User: The target is small ribosomal subunit protein bS6 from Nitrospirota. Where does this nanobody sit on it?

Target: MKLYESLCILRPVQAETENERVIEKMKEVLSQAGANILKLDNSGKKKLAYDIQHERKGTYITVQFEGPPTVVFELERFQRMEDQVMKFMTVRLNPSDLVAVGEASVEEAEDGGIQ

Starting nanobody: QVQLVESGGGMVQPGGSLRLSCAASGFTVNDYLMSWVRRAPGKGPEWVSYIYRGSDDADYADSVKGRFTISRDNAKNTLYLQMNSLKPEDTALYYCARLGNYNSPDNSNIWGQGTQVTVSS

The predicted pose of the binder on its target:
Amino acid sequence: MKLYESLCILRPVQAETENERVIEKMKEVLSQAGANILKLDNSGKKKLAYDIQHERKGTYITVQFEGPPTVVFELERFQRMEDQVMKFMTVRLNPSDLVAVGEASVEEAEDGGIQ
Amino acid sequence: QVQLVESGGGMVQPGGSLRLSCAASGFTVNDYLMSWVRRAPGKGPEWVSYIYRGSDDADYADSVKGRFTISRDNAKNTLYLQMNSLKPEDTALYYCARLGNYNSPDNSNIWGQGTQVTVSS
């Protein structure tokens, strides 16, 4: 079991339902491979820093999850086959990266700890 | 209600040992990524250890590797931190945390109020 972060850039679409379809498929792949999703962020349509596959815009999807290393293989296999995915990358989170996530969580806990 | 209650802190000399406990209610500890986090005086929060969902797999900060052991007792629904070979720099308020799960109805992080550990000669 390890912690991972996947960044995925989707083709710009007119209807958000197409992005939602891809996100739901990624959730299914992660679940079936034994992962637990900790956080998912959908940035919405944004201008790219450089053109990807002749597109100047894209939707950034970030997913943080815990799971066995085989989850990364299954996720990237799906992302490679999905026409709406222009780019994908998965990195293992190291302890220093987890501290940054934990700092945000502790800020929430300070509020909860007062209640 | 979901709650975490830490205990087992205290004063100890350098080289001593303590075992922290975190009693959980309102959820099953084994179903979540669980963590110990500490806050030293005048410092921000520092993660100490994680124990992975449904597993004995754990990760530790480099500063505590080989000295601290995270574990849980599923029958008691309790998370532990065994701290050995304690140093003055381990002095901090220690928090137990349940990290959020995106697919859970309650996906926020949950924290206890902490237990103080003081290591002084």

Expert: It is modelled against the target's strand residues Lys2, Leu3, Asn36 to Leu40, Gln64 and Glu66, along with Met1 and the helical residues Lys27, Pro95, Leu98 and Val99. Numbering is sequential along each chain, not an antibody scheme. Every structure and outcome here comes from computation rather than measurement.

User: With the start as the working design, what does Asn101→Ser + Asn109→Asp do?

Expert: In CDR3, Asn101 hydrogen-bonds to target Asn36, and Asn109 grazes target Ser105. The pair is predicted to diminish binding, and no reliable pose emerges. Serine may be too short to keep the bond, though the added charge could also matter.

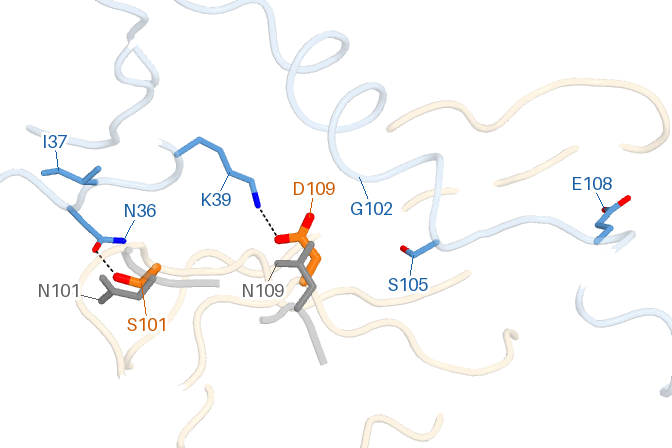
Asn101→Ser + Asn109→Asp near target Asn36 and Ser105, with old side chains gray, new ones orange and target residues blue. These views use one predicted model apiece and draw its polar contacts as dashes; the discussion ignores those that don't recur across predictions.

User: What about Gly100→Tyr?

Expert: This CDR3 glycine only brushes target Leu38. Tyrosine is predicted to diminish binding in this background. The mutant cannot be placed with confidence, so contacts offer no explanation.

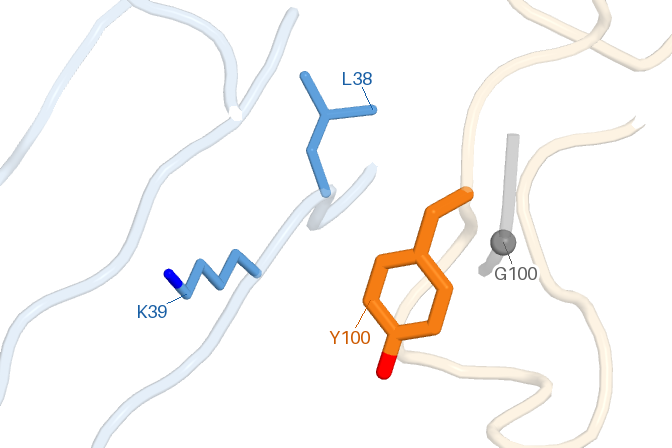
Gly100→Tyr beside target Leu38 and Lys39.

User: And Leu33→Thr, in CDR1?

Expert: Leu33 rests against target Leu38. The change is predicted to diminish binding and leaves the pose uncertain. Threonine, smaller and more polar, probably makes a poorer partner for that leucine.

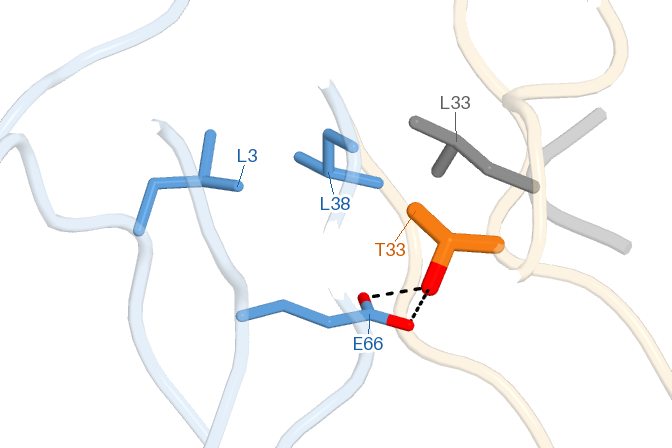
Leu33→Thr near target Leu3, Leu38 and Glu66.

User: How does Tyr50→Arg + Arg53→Gly fare?

Expert: In CDR2, Tyr50 lies against target Leu98. Arg53 contacts target Asn36 and Glu66, its backbone hydrogen-bonding to the latter. Predicted binding diminishes, with no dependable pose. A charge beside a hydrophobic patch could be costly, as could losing the packing of Arg53.

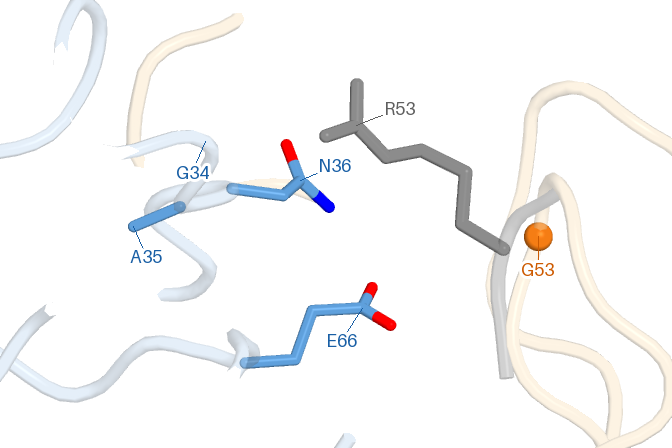
Arg53→Gly, laid onto the earlier design's pose, near target Asn36 and Glu66.

User: What of Asn103→Asp + Asn109→Ile?

Expert: These CDR3 asparagines lightly touch target Ile37 and Ser105, respectively. Together the changes are predicted to diminish binding. The placement is unclear, and such faint original contacts do not explain the loss.

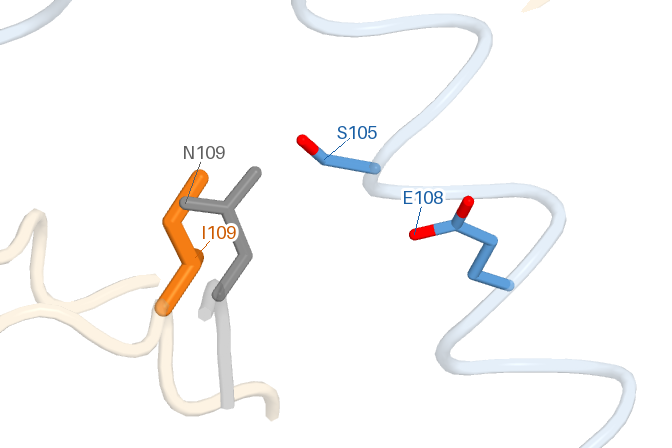
Asn109→Ile near target Ser105 and Glu108.

User: And Asn103→Tyr?

Expert: Asn103 has just that light contact with target Ile37. Tyrosine is predicted to boost binding, and this mutant becomes the working design. Tyr103 only skims target Lys27 and Ile37, but its neighbor Tyr102 gains a backbone-to-backbone hydrogen bond with target Leu38. The benefit may be indirect, with CDR3 settling better along the target strand.

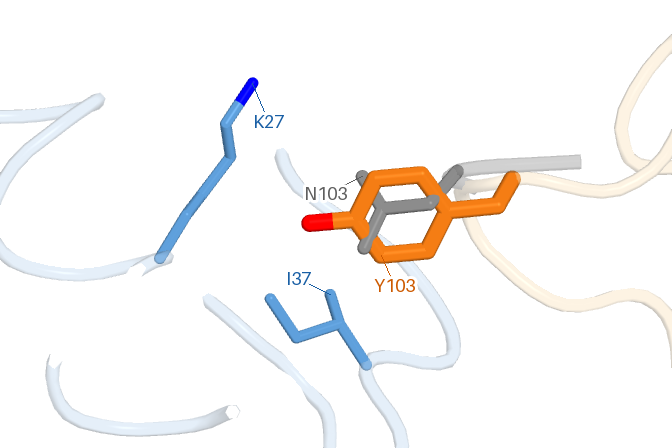
Asn103→Tyr beside target Lys27 and Ile37.

User: With Tyr103 in place, what does Asn107→Ile do?

Expert: Asn107 in CDR3 makes glancing contact with target Leu38. Isoleucine is predicted to diminish binding sharply, and no trustworthy pose remains. The asparagine may support the loop's shape in a way a branched hydrophobic residue cannot.

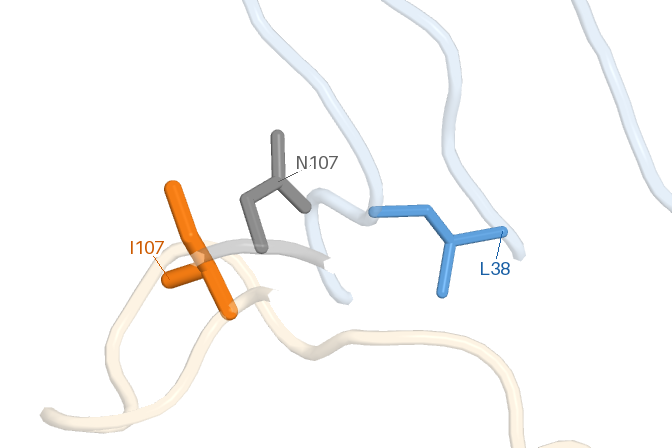
Asn107→Ile next to target Leu38.

User: How about Asp106→Glu?

Expert: Asp106, also in CDR3, has no lasting contact with the target. Predicted binding is essentially unchanged, so the working design keeps aspartate. Glutamate finds no steady partner either, while binder Asn109 gains a hydrogen bond to the backbone of target Leu98 and framework Pro45 loses contact with target Val99. Keeping the same charge away from the interface probably disturbs little.

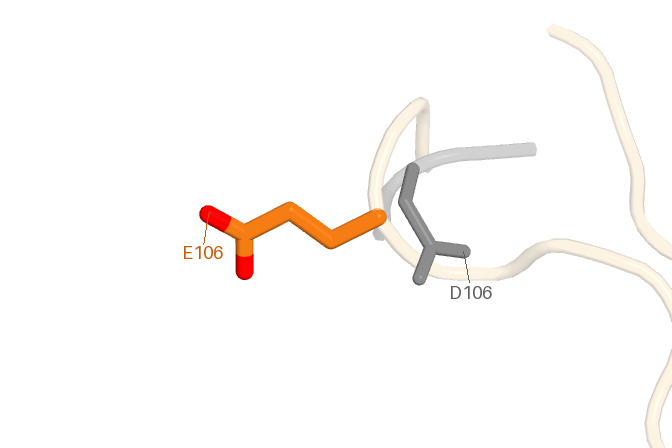
Asp106→Glu, with no target residue close enough to draw.

User: What happens with Leu99→Asp + Tyr102→Pro?

Expert: In CDR3, Leu99 presses on target Leu98. Tyr102 hydrogen-bonds to target Lys27, lies against Lys27, Ile37 and Leu40, and pairs its backbone with target Ile37 and Leu38. The mutant is predicted to diminish binding greatly and has no credible pose. Proline lacks the backbone NH used in strand pairing, and aspartate puts charge against a leucine, so either could be responsible.

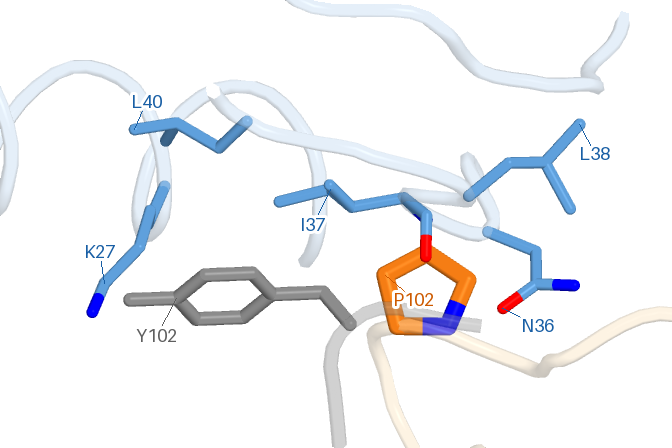
Tyr102→Pro, laid onto the earlier design's pose, near target Lys27, Ile37, Leu38 and Leu40.

User: And Arg53→Glu + Asn101→Phe?

Expert: In the working design, Arg53 leans on target Asn36 and keeps its backbone bond to target Glu66, while Asn101 sits against target Leu38. Binding is predicted to diminish steeply, with the pose unresolved. Glutamate may be repelled by target Glu66, and phenylalanine may crowd the strand.

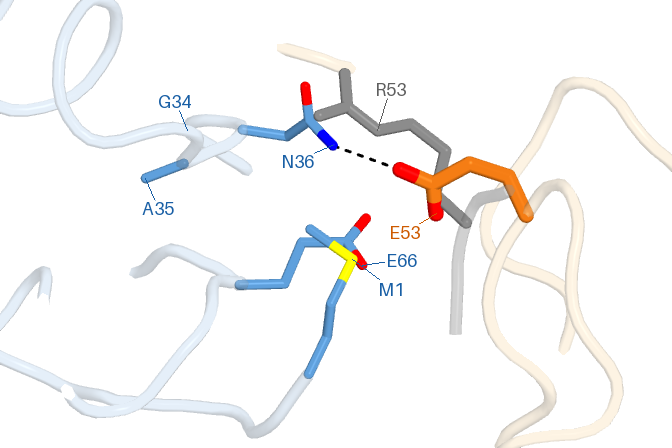
Arg53→Glu near target Met1, Asn36 and Glu66.

User: What does Gly100→Trp do?

Expert: Gly100 still just grazes target Leu38. Tryptophan is predicted to diminish binding severely. There is no firm pose to inspect, but its double ring may not fit these surroundings.

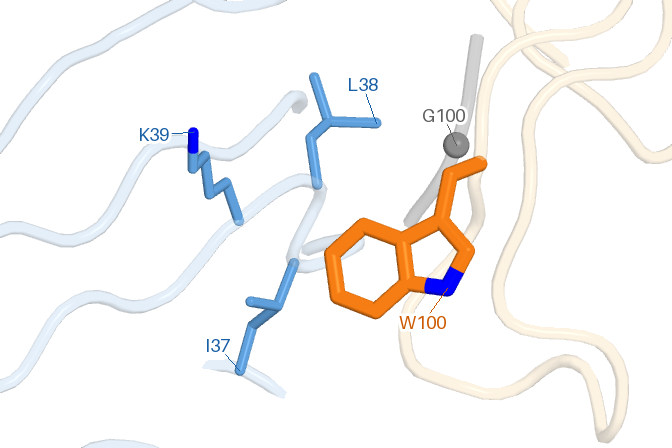
Gly100→Trp beside target Ile37, Leu38 and Lys39.

User: How about Asp57→Gly + Tyr103→Trp?

Expert: Asp57 in CDR2 touches target Met1 and hydrogen-bonds to its backbone, while Tyr103 brushes target Lys27 and Ile37. These changes are predicted to diminish binding heavily, leaving the placement in doubt. Glycine removes the side chain holding the target's N-terminus and tryptophan adds bulk, but their effects cannot be separated.

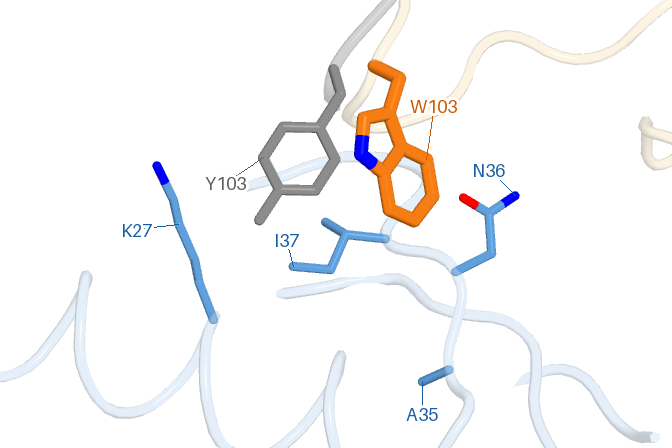
Tyr103→Trp near target Lys27, Asn36 and Ile37.

User: And Asn101→His alone?

Expert: Asn101 lies against target Leu38. Histidine is predicted to diminish binding. It contacts both Asn36 and Leu38 of the target, and binder Tyr103 settles onto target Ile37, while binder Pro45 leaves target Val99. Touching more of the strand need not mean fitting better, and the ring may shift the nanobody's seating.

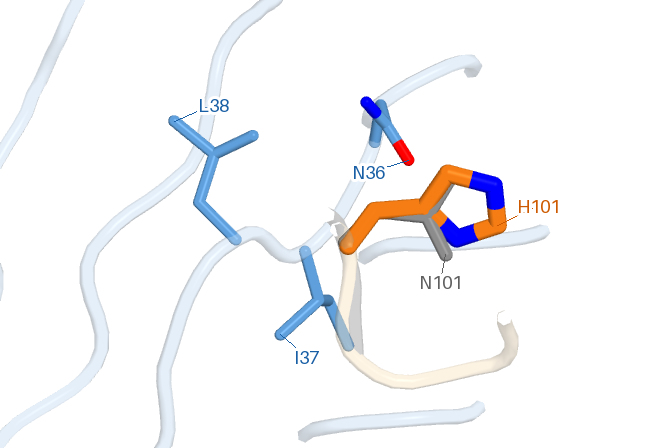
Asn101→His beside target Asn36, Ile37 and Leu38.

User: What about Asp59→Tyr + Asn101→Leu?

Expert: Asp59 in CDR2 now barely reaches target Lys2, its salt-bridge partner at the start, and Asn101 contacts target Leu38. Predicted binding diminishes greatly, and no convincing pose appears. Losing either the charge near that lysine or the polar amide in CDR3 might account for it.

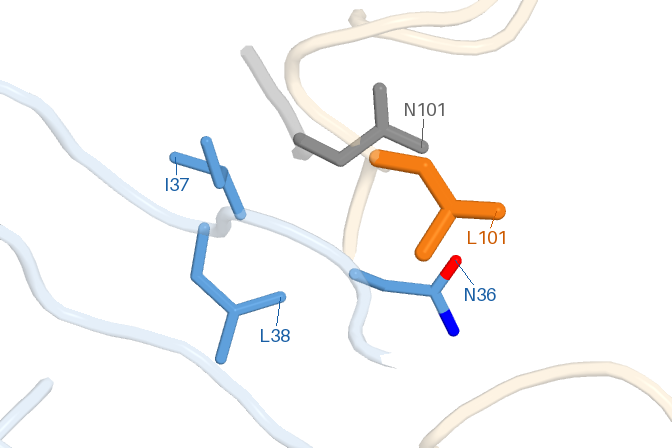
Asn101→Leu near target Asn36, Ile37 and Leu38.

User: What does Tyr103→Phe do?

Expert: Tyr103 has only faint contact with target Lys27 and Ile37. Removing its hydroxyl is predicted to diminish binding sharply, and the pose becomes unreliable. This suggests that a ring alone is not enough, although no hydrogen bond from that hydroxyl to the target is seen to explain it.

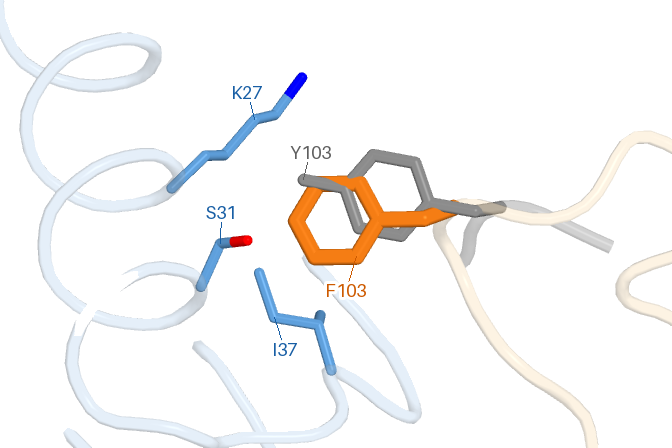
Tyr103→Phe near target Lys27, Ser31 and Ile37.

User: How does Tyr50→Met + Gly100→Tyr fare?

Expert: Tyr50 now rests on target Leu3 and Pro95, and Gly100 skims target Leu38. The pair is predicted to boost binding greatly and joins Tyr103 in the working design.

Met50 keeps the same partners. Tyr100 lies against target Leu38, Lys39 and Leu98 and hydrogen-bonds to target Gln64. Elsewhere in the binder, Asn101 trades contact with target Leu38 for a hydrogen bond to target Asn36, Tyr102 reaches target Lys39, Asn109 bonds to the backbone of target Leu98, and Pro45 loses target Val99.

Tyr100 appears to bridge the target's strands and helix, yet it was unfavorable alone in the starting design. Flexible methionine may make room for it, or Tyr103 may prepare the loop. Met50 is never tested alone, so neither change gets sole credit.

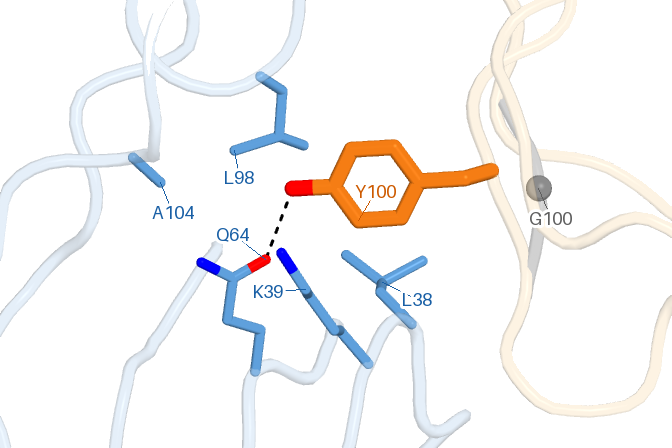
Gly100→Tyr among target Leu38, Lys39, Gln64 and Leu98.

User: From there, what does Arg53→Asn + Tyr102→Gln do?

Expert: Arg53 hydrogen-bonds to target Asn36 and, through its backbone, Glu66. Tyr102 holds target Lys27 and runs along the strand from Ile37 to Leu40. Replacing both is predicted to diminish binding severely, with no clear pose. Asparagine may lack the reach needed, and glutamine the broad aromatic surface.

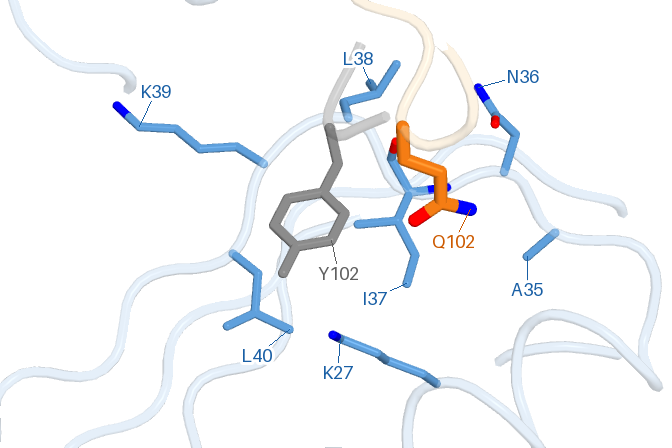
Tyr102→Gln, laid onto the earlier design's pose, near target Lys27, Ile37, Lys39 and Leu40.

User: And Asn101→Thr + Asn109→Ile?

Expert: Asn101 hydrogen-bonds to target Asn36, and Asn109 to the backbone of target Leu98. This mutant is predicted to diminish binding by a wide margin. Thr101 bonds instead to the backbone of target Ile37, and Ile109 merely brushes target Leu98 and Val99. Binder Tyr100 also loses its contact with target Lys39 and its bond to target Gln64, so one or both asparagines probably help position the loop.

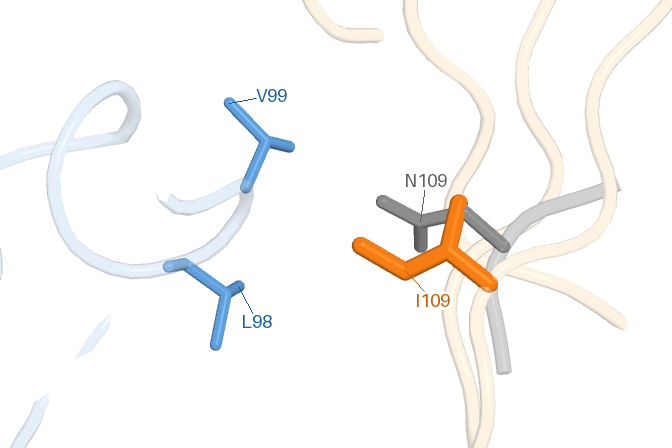
Asn109→Ile beside target Leu98 and Val99.

User: Which design is best overall, and what does this target want from a binder?

Expert: The best carries Tyr50→Met + Gly100→Tyr + Asn103→Tyr. It is predicted to bind far better than the start, with moderate confidence in the modelled interface.

Best design: QVQLVESGGGMVQPGGSLRLSCAASGFTVNDYLMSWVRRAPGKGPEWVSMIYRGSDDADYADSVKGRFTISRDNAKNTLYLQMNSLKPEDTALYYCARLYNYYSPDNSNIWGQGTQVTVSS

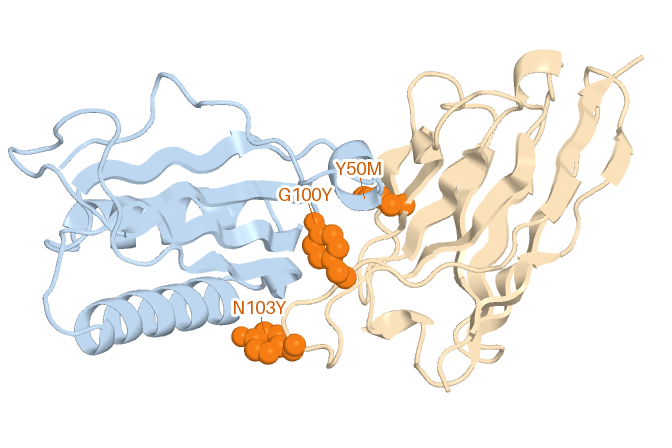
The whole final complex, with the target pale blue, the binder pale orange and side chains that differ from the start as orange spheres.

The predictions favor a tyrosine-rich CDR3 lying along the target's Asn36 to Leu40 strand. Binder Tyr102 supplies backbone pairing, aromatic packing and a bond to target Lys27. Position 103 prefers tyrosine to asparagine or phenylalanine. Tyr100 links target Leu38, Gln64 and Leu98, but is favored only in the design that also has Met50 and Tyr103. Small polar amides suit positions 101, 107 and 109, though the evidence for 109 comes from paired changes.

Around that loop, the favored design meets hydrophobic target residues in kind: binder Leu33 on target Leu38, Leu99 on target Leu98, Met50 on target Leu3 and Pro95, and framework Val37, Trp47 and Trp111 around target Val99. In CDR2, Tyr52 and Asp57 cover the target's N-terminus, while Arg53 reaches target Asn36 and Glu66.

Single changes argue against threonine at binder position 33, tryptophan at 100, histidine at 101, phenylalanine at 103 and isoleucine at 107. Paired changes suggest, less directly, avoiding charge at 50 or 99 and the loss of Arg53 or Tyr102.